A nanobody against Haloarcula marismortui L-malyl-CoA lyase

The starting design is a 125-residue nanobody that sits against L-malyl-CoA/beta-methylmalyl-CoA lyase (citE1) of Haloarcula marismortui almost entirely through its CDR3 loop. All structures and outcomes here are computed predictions, and none has been checked by experiment.

Target: MTRLCRTFQTAPAAIPNDNSAKFLVSGLTSKGFQAPDWLVPDIEDGTAPSMKDEAVDNIIEHIPDHADDFAGDILPRVEWAYDDANARERGIEQVTRLAEAVGEELDGFVFPKVGRLDDVRDAAGVIADAERDAGLPEGTLEMAIILETAPGRSDLREICQYATDSRLSGLVFGPVDYTAELGGRTLDGERPRWDGLLEALSNETSAADIVAIGGPFDQLFHERAGVTYYNAEGYADQVAYEATIGIDGSWSLHPKQTEQANRIHMPTVEEMERDLHKIESFNEAKREGTGAVVVDGQMVDEATYKNFANTVKTVRAIDETHPAQTEAYYDDDLLARARDVELIFG

Starting design: QVQLQESGGGLVQPGGSLRLSCAASGFTFSSYEMSWVRQAPGEGREWVSSISSSGGSTYYADSVKGRFTIARDNVKNTLYLLMDSLKSDDTAVYYCARGFTIYYKGTLYYGMDVWGQGTQVTVSS

Co-folded model of the target and the binder:
């Protein structure tokens, strides 16, 4: 199962403001490269404890007005924690209410602070129960989880293996809560990098054909001489690193970050030109009865063809969901070639 | 594309007045808080003034309070800075900046993400 998620944008579902749904509606109505692949209306850490019920009310009120025009997927983050029965009870209520009221407009749910595999199974069961109670077909609602606990990390492989025949479609890294649970700390301004965890996350999710998503970037602004600047370079550096090690998507806290992450996760024009040329050259050679060719000093055969095909498949997935983005990013001729080329080997 | 273009700078004597303008395009101007920031020769940037998206709230650095007035026209998509009683210390490049907010873990963070090219104000006798 291939699942597009270059961007996982959380948006608080309620804030202390006359328009408490401001950021939720902003996320639902973002255009162009600011439109995320996954929008995550946030009831959990993005919404104050006194406003959780209002957050649910806002999702129920605003999702139906916008869902038909929103190209990506909508997965609210509900309350949950493997070690907090009260959080689990509130999460069960939130899933139940949302599935009944707007389950036809949602694509799934995000569960934070999951524990071992059994806790992940419990969360999936909450969704299954809510589907039945709401009259939704079994499997309508997907699940993503946030890997941010020591028990969750310990069961990473087992959790990913469980995904093979379940509603679990993605794992998201939560570095702040993970660091706190381990008793980690910042010394002299140096934050943990968690490179080993990110590598393991990329490996195990790839083995299960589900998405891996990096953690939030909370160094939002530079301050210099009383002036606060958006830290565009810092976020871009984190997103680029995640892409380099095979993480599929990046966490975004705002449409500005979403735009950066969406663009960085695009195959570049140079990559597309290169890989299309090799595919097209191989296809021509195959029709002429040869199985391999040398293109720009590289042998292209069946074994290497799949690497070039992945670039085209990625562009096609983005193009199907967000044609405005691909049409803005690629020249008309290049995009037409990507849309039309036959992928003989996949 | 988001653009901010300042104008109205120039040479003025101490005690004089100037009005700066900033033309905004490529975004919904009335949805954003806006700011003026200045940079004196050889120094870092210094915040001068901010105005809420509606224009209902204005904020000033202590160094300019009572002398400068920030205003906006949401129909014309224009930000203004009216500068009176100018001093040599006000000599700087003045930048228009767009603010935006991120709400994260219960805190509303404010910052500036789009900047104009600046307009030079020189106060000299």
């Amino acid at each position: 199962m291939t699942r597009l998620c270059r961007t996982f944008q959380t948006a608080p579902a309620a804030i202390p403001n006359d328009n408490s749904a401001k950021f939720l509606v902003s996320g639902l109505t973002s255009k162009g490269f600011q439109a995320p692949d996954w929008l995550v209306p946030d009831i959990e850490d993005g919404t104050a404890p006194s406003m959780k019920d209002e957050a649910v009310d806002n999702i129920i009120e605003h999702i139906p007005d916008h869902a038909d025009d929103f190209a990506g997927d909508i997965l609210p983050r509900v309350e949950w924690a493997y070690d907090d029965a009260n959080a689990r009870e509130r999460g069960i209520e939130q899933v139940t209410r949302l599935a009944e009221a707007v389950g036809e407009e949602l694509d799934g749910f995000v569960f934070p602070k999951v524990g071992r595999l059994d806790d992940v199974r419990d969360a999936a069961g909450v969704i299954a129960d809510a589907e039945r109670d709401a009259g939704l077909p079994e499997g309508t609602l997907e699940m993503a989880i946030i890997l941010e606990t020591a028990p969750g990390r310990s069961d990473l492989r087992e959790i990913c293996q469980y995904a093979t025949d379940s509603r679990l479609s993605g794992l998201v890294f939560g570095p702040v809560d993970y660091t706190a649970e381990l008793g980690g700390r910042t010394l002299d301004g140096e934050r943990p990098r968690w490179d080993g965890l990110l590598e393991a996350l990329s490996n195990e999710t790839s083995a299960a054909d589900i998405v891996a998503i990096g953690g939030p970037f909370d160094q939002l602004f530079h301050e210099r001489a009383g002036v606060t600047y958006y830290n565009a370079e810092g976020y871009a550096d984190q997103v680029a690193y995640e892409a380099t090690i095979g993480i599929d998507g990046s966490w975004s806290l705002h449409p500005k970050q979403t735009e950066q992450a969406n663009r960085i996760h695009m195959p570049t024009v140079e990559e597309m030109e290169r890989d299309l040329h090799k595919i097209e050259s191989f296809n021509e050679a195959k029709r002429e009865g040869t199985g391999a060719v040398v293109v720009d000093g590289q042998m292209v055969d069946e074994a290497t063809y799949k690497n070039f095909a992945n670039t085209v498949k990625t562009v096609r997935a983005i193009d199907e969901t967000h044609p405005a983005q691909t049409e803005a990013y690629y020249d008309d001729d290049l995009l037409a070639r990507a849309r039309d080329v036959e992928l003989i080997f996949g | 594309q988001v653009q901010l273009q300042e104008s109205g700078g120039g040479l003025v004597q101490p005690g004089g007045s100037l009005r700066l303008s900033c033309a905004a395009s490529g975004f919904t101007f009335s949805s954003y808080e806006m700011s003026w920031v200045r940079q004196a020769p050889g120094e870092g940037r210094e915040w001068v003034s901010s105005i809420s998206s509606s224009g209902g709230s204005t904020y000033y650095a202590d160094s300019v309070k009572g002398r400068f007035t920030i205003a906006r026209d949401n129909v014309k998509n224009t930000l203004y800075l009216l500068m009176d009683s100018l001093k040599s210390d006000d000599t700087a490049v003045y930048y228009c900046a767009r603010g935006f907010t991120i709400y994260y873990k219960g805190t509303l963070y404010y910052g500036m993400d789009v900047w104009g090219q600046g307009t030079q104000v020189t106060v000299s006798s």

Numbering runs sequentially along each chain, not by an antibody scheme, and residues belong to the binder unless assigned to the target. Phe100, Ile102 and Tyr109 gather around target Phe221, while Tyr103 rests on a hydrophobic patch formed by target Pro12, Ile15, Pro16 and Phe23. Met112 makes backbone-to-backbone hydrogen bonds with target Thr228 and Tyr230, and framework Trp115 lies against the same strand. Lys105 pairs with target Asp45, whereas Arg98 sits near a like charge, target Lys256.

1. The first trial is G106Y/L108M/G111S. Gly106 grazes target Asp45, Leu108 rests on target Phe23, and Gly111 brushes target Phe221 and Thr228. Should the binder carry these substitutions, its affinity is predicted to fall, so the start remains the working design. Tyr106 reaches target Thr47, Ala48 and Pro49, Met108 stays on target Phe23, and Ser111 hydrogen-bonds to the target backbone from Thr228 to Tyr230. Glu33 gains a salt bridge to target Lys22, but Met112 loses its backbone bond to target Thr228. The disturbed strand pairing may outweigh the gains, though no single substitution can be blamed.

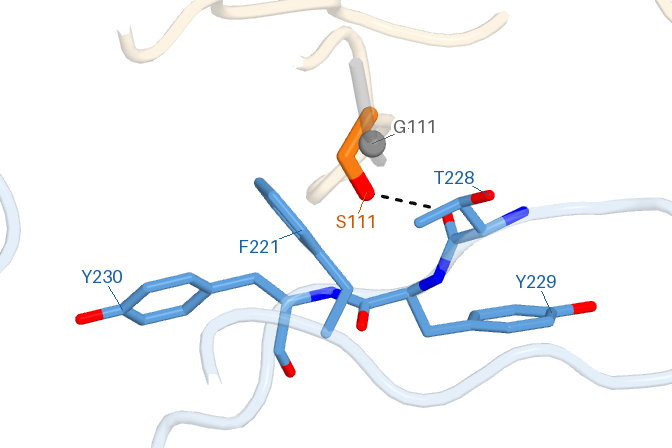
G111S is shown beside target Phe221, Thr228, Tyr229 and Tyr230, with the old residue in gray, the new in orange and the target's in blue. Only one of the repeated predictions is pictured each time, with dashes for its possible hydrogen bonds; the text counts only contacts that most of the models share.

2. In S53E/I102V/Y109R, Ser53 starts without a lasting contact, Ile102 and Tyr109 both touch target Leu220 and Phe221, and Ile102 also meets target His254. When the set is modeled, the stability of the complex is essentially unaffected, and the working design stays. Glu53 and Glu33 form salt bridges with target Lys22, Val102 trades target Phe221 for Leu253, and Arg109 keeps the tyrosine's partners. The new charge pairs may gain little over being solvated, or the substitutions may offset one another.

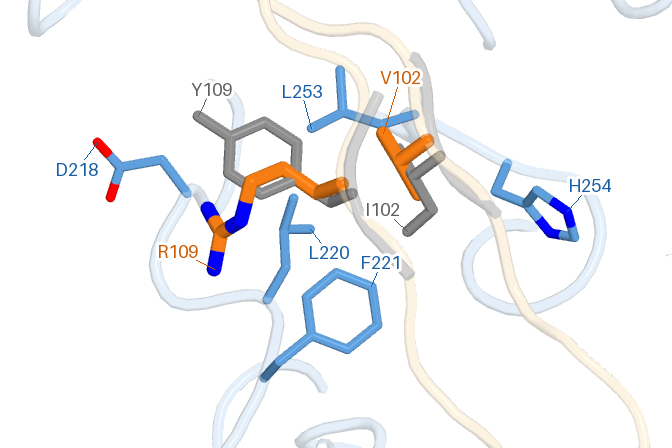
I102V and Y109R are shown with target Asp218, Leu220, Phe221, Leu253 and His254.

3. K105R/L108Y replaces the lysine paired with target Asp45 and the leucine on target Phe23. Per the model, binding moves neither up nor down, and the pair is not kept. Arg105 preserves the salt bridge, while Tyr108 shifts to target Ile15 and hydrogen-bonds to the backbone of target Pro16. On this background, that looks like an even exchange.

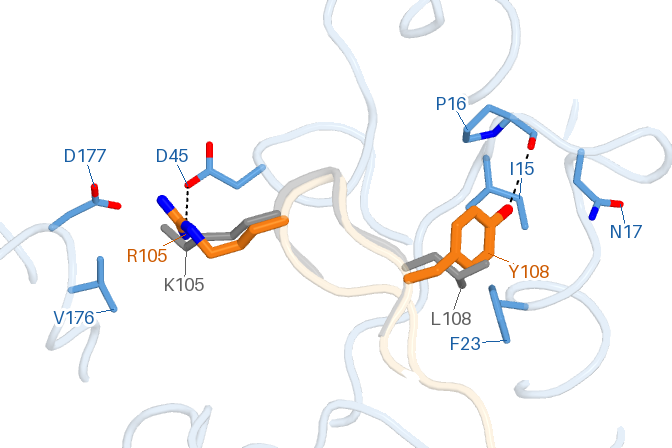
K105R and L108Y are shown with target Ile15, Pro16, Phe23, Asp45 and Asp177.

4. K105R/Y109R again alters the partner of target Asp45, now along with the tyrosine on target Leu220 and Phe221. With both arginines, affinity is expected to hold steady, so nothing is carried forward. Arg105 pairs with target Asp218 instead, and Arg109 keeps only target Phe221. Tyr32 gains a hydrogen bond to target Gln34 and Asp113 meets target Tyr230, but Phe100 leaves target Phe221. Position 105 seems able to choose among nearby carboxylates without much net effect.

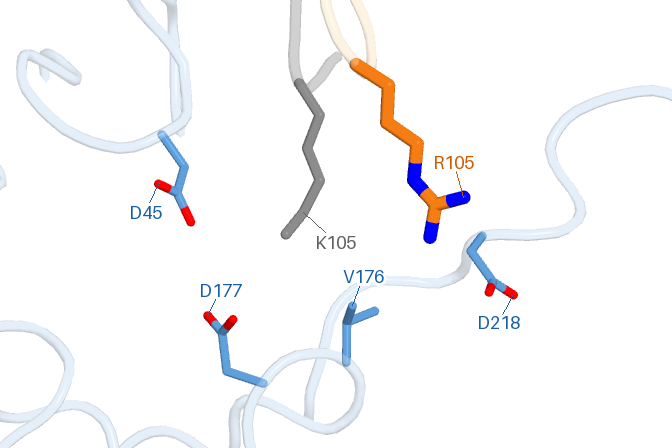
K105R is shown among target Asp45, Val176, Asp177 and Asp218.

5. Y32W/Y109R changes a CDR1 tyrosine with no persistent contact and the CDR3 tyrosine on target Leu220 and Phe221. The modeled complex is stabilized, and this becomes the working design. Trp32 just reaches target Gln34, Arg109 lies against target Phe221, and Asp113 settles on target Tyr230. Y109R has appeared in neutral combinations, which hints that the larger ring at position 32 helps, but Y32W is not isolated and its light contact explains little.

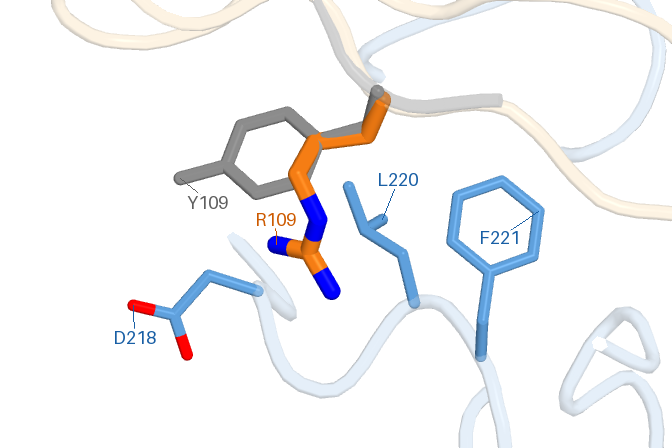
Y109R is shown beside target Asp218, Leu220 and Phe221.

6. I102V alone shortens the side chain touching target Leu220, Phe221 and His254. Computed binding stays about level with the working design, which keeps its isoleucine. Valine reaches the same residues, so the extra carbon appears dispensable. Elsewhere, Thr101 and Arg109 gain hydrogen bonds to target His254 and Asp218 respectively, while Lys105 approaches the like charge of target Arg191.

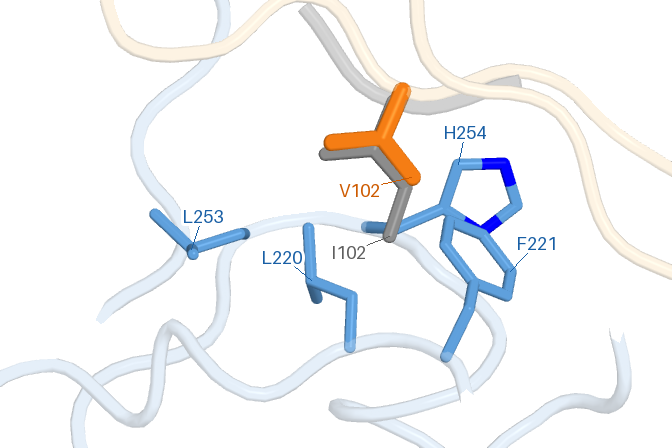
I102V is shown with target Leu220, Phe221, Leu253 and His254.

7. Next comes S53E/K105R/L108Y. In the working design Ser53 has no regular partner, Lys105 only grazes target Asp45, and Leu108 sits on target Phe23. With these substitutions predicted affinity rises, and all are carried forward. Glu53 forms a salt bridge with target Lys22, Arg105 lies along target Val176, and Tyr108 covers target Ile15 and Pro16, hydrogen-bonding to the proline's backbone. Trp32 also meets target His254, while Ile102 leaves target Phe221. Each substitution has already appeared in a neutral trial, so the benefit probably depends on their combination or on the Trp32/Arg109 background.

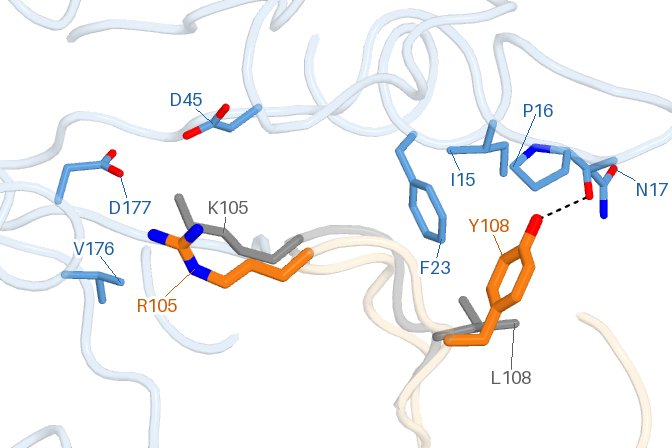
L108Y and K105R are shown with target Ile15, Pro16, Phe23, Asp45 and Val176.

8. T101I/R109F/Y110A acts on Thr101, which brushes target Phe23 and His254, Arg109, which rests on target Phe221, and Tyr110, which skims target Phe221 and Thr228. When it is modeled, the complex is strongly destabilized, and the set is dropped. Ile101 contacts target Phe23, Phe109 covers target Leu220 and Phe221, and Ala110 remains marginal. However, Ile102, Tyr108 and Asp113 lose their packing against target Leu253, Pro16 and Tyr230 respectively. Such scattered losses suggest a change in loop shape, perhaps because the Tyr110 ring supports CDR3.

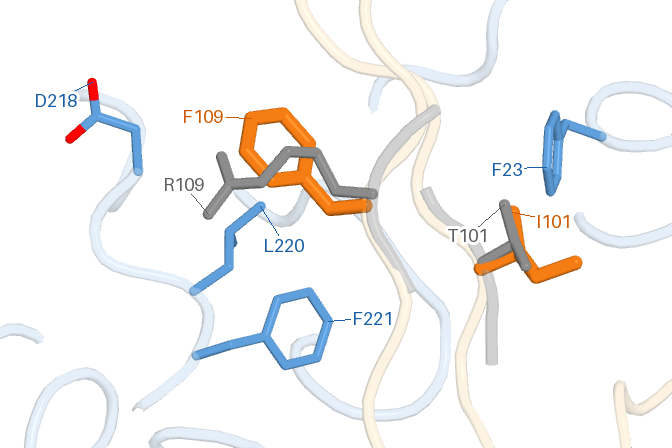
R109F and T101I are shown with target Phe23, Asp218, Leu220 and Phe221.

9. I102L/Y108M/Y110V replaces the isoleucine on target Leu220, Leu253 and His254, the tyrosine on target Ile15 and Pro16, and the lightly engaged Tyr110. Per the model, binding moves sharply downward, and the working design stands. Leu102 swaps target Leu253 for Phe221, Met108 turns to target Phe23 without the tyrosine's hydrogen bond, and Val110 stays peripheral. Trp32, Phe100 and Tyr104 lose contacts while Arg45 and Tyr59 gain others, as though the binder has shifted. This trial and the previous one both remove Tyr110, which fits a supporting role without proving it.

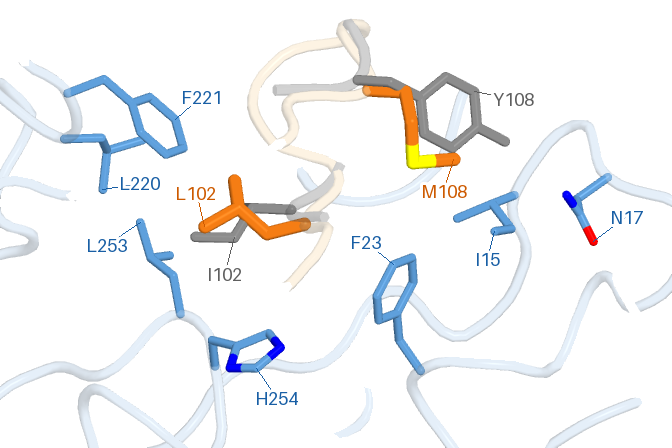
I102L and Y108M are shown with target Ile15, Phe23, Leu220, Phe221, Leu253 and His254.

10. S31Q/S50Y/I102V changes two serines that lack stable target contacts, plus the isoleucine on target Leu220, Leu253 and His254. Should the binder carry this set, its affinity is expected to rise, and it becomes the working design. Gln31 grazes target Thr29, Tyr50 finds no lasting partner, and Val102 keeps target Leu220 and His254. These contacts do not explain the gain. I102V alone is neutral on an earlier background, so an indirect effect of the serine replacements is plausible.

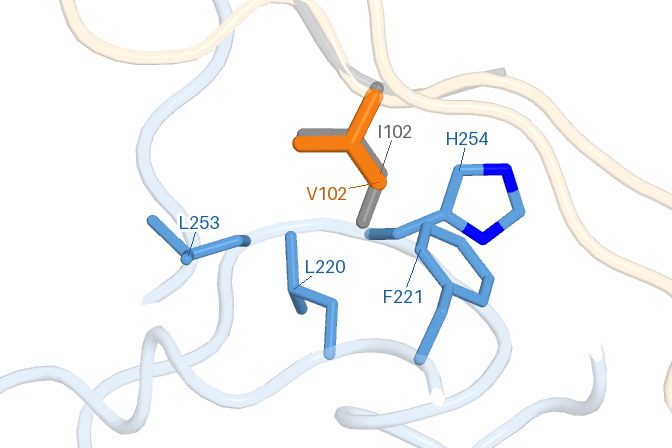
I102V is shown against target Leu220, Phe221, Leu253 and His254.

11. Q31R/R98K alters the glutamine grazing target Thr29 and the arginine near target Lys256. The modeled complex is about as stable as before, and neither substitution is kept. Arg31 hydrogen-bonds to target Ser26, Thr29 and Ser30, while Lys98 leaves the like-charge pairing unresolved. The new bonds may do little more than replace bonds to water.

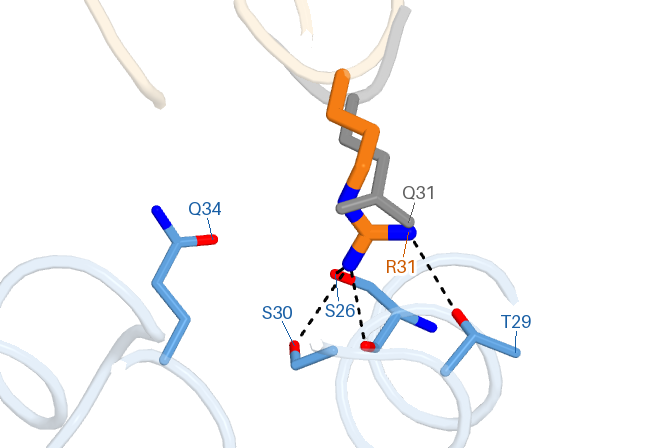
Q31R is shown beside target Ser26, Thr29, Ser30 and Gln34.

12. Q31R/T107H/R109K changes the same glutamine, along with Thr107, which has no consistent contact, and Arg109 on target Phe221. Predicted binding moves neither way, leaving the working design in place. Arg31 repeats its hydrogen bonds, His107 stays unengaged, and Lys109 holds target Phe221. Again, extra polar contacts from position 31 seem to buy little.

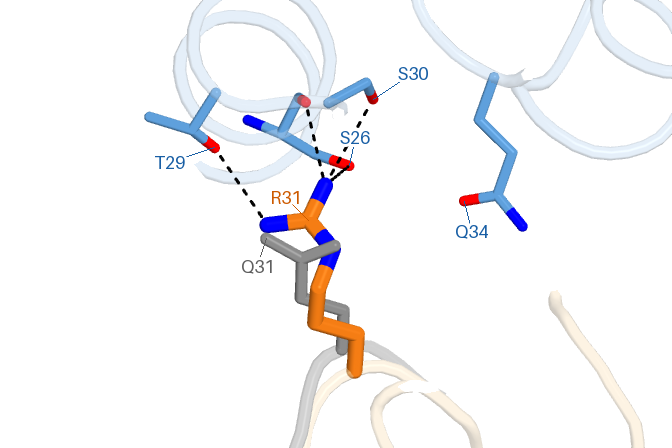
Q31R is shown with target Ser26, Thr29, Ser30 and Gln34.

13. Y104I replaces the ring lying on target Asp218 and Leu253. With isoleucine there, computed affinity holds steady, and the tyrosine stays. Ile104 only skims target Leu220 and Leu253. Arg105 gives up target Val176 and the salt bridges it has by now made to target Asp45 and Asp177, pairing with target Asp218 instead, and Gln31 bonds to the backbone of target Thr29. Either the ring contributes little or these rearrangements compensate.

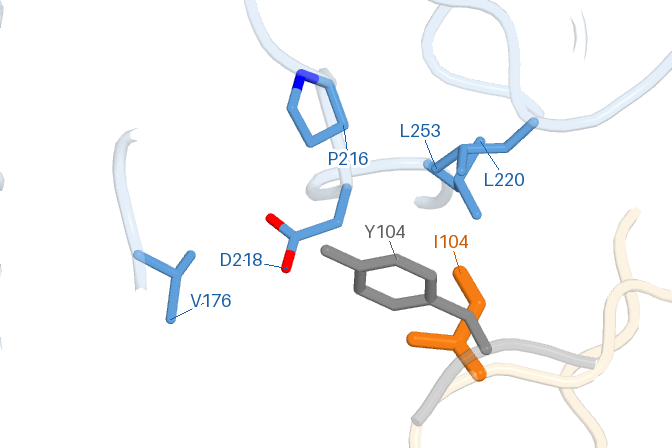
Y104I is shown with target Val176, Pro216, Asp218, Leu220 and Leu253.

14. R109K alone changes the arginine resting on target Phe221. When it is modeled, the stability of the complex is essentially unchanged, and arginine is retained. Lys109 keeps the contact, presumably through its similarly long aliphatic stem. Trp32 loses target Lys256 and Arg105 loses target Asp45 and Val176, apparently at little cost.

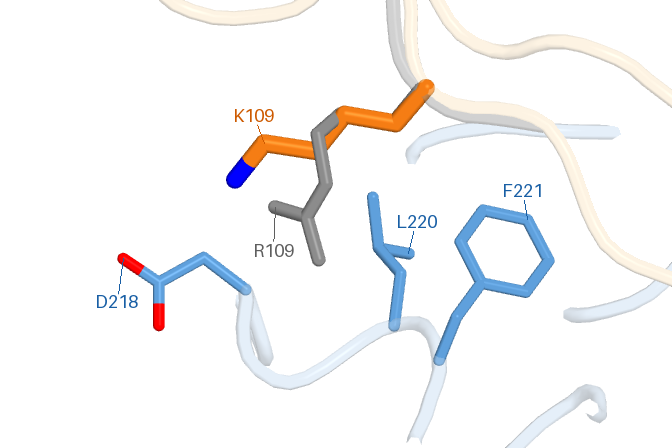
R109K is shown beside target Asp218, Leu220 and Phe221.

The best design overall comes from trial 10 and carries S31Q/Y32W/S50Y/S53E/I102V/K105R/L108Y/Y109R. It is predicted to bind far better than the start, and its interface is modeled with confidence.

Final design: QVQLQESGGGLVQPGGSLRLSCAASGFTFSQWEMSWVRQAPGEGREWVSYISESGGSTYYADSVKGRFTIARDNVKNTLYLLMDSLKSDDTAVYYCARGFTVYYRGTYRYGMDVWGQGTQVTVSS

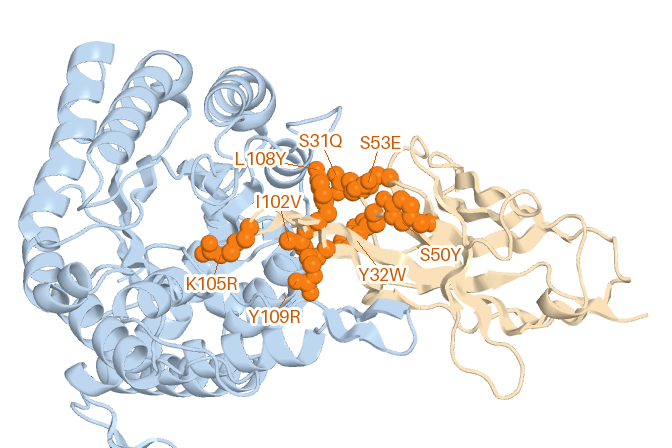
The whole final complex is shown with the target in pale blue, the binder in pale orange and the side chains that differ from the start as orange spheres.

The predictions favor a binder built around an aromatic and hydrophobic CDR3. Phe100 lies on target Phe221, Tyr230, His254 and Lys256, and Tyr103 covers the patch around target Ile15 and Phe23. The Met112 backbone and Trp115 hold the target strand from Val227 to Tyr230, and Asp113 pairs with target Lys256. These positions are never substituted, so their importance is inferred from structure alone.

Around that core, the favored residues arrive in groups: Trp32 with Arg109; an acid at 53 facing target Lys22, with Arg105 near target Asp45 and Asp177 and Tyr108 bonding to target Pro16; and Gln31 with Tyr50 and Val102. Single substitutions suggest latitude for valine or isoleucine at 102, tyrosine or isoleucine at 104, and arginine or lysine at 109.

The predictions disfavor the combinations that replace Tyr110 and loosen Tyr108, as well as the one that replaces Gly106 and Gly111 and disturbs the backbone pairing. Added contacts alone are a poor guide here, and they seem most useful when CDR3 keeps its existing fit.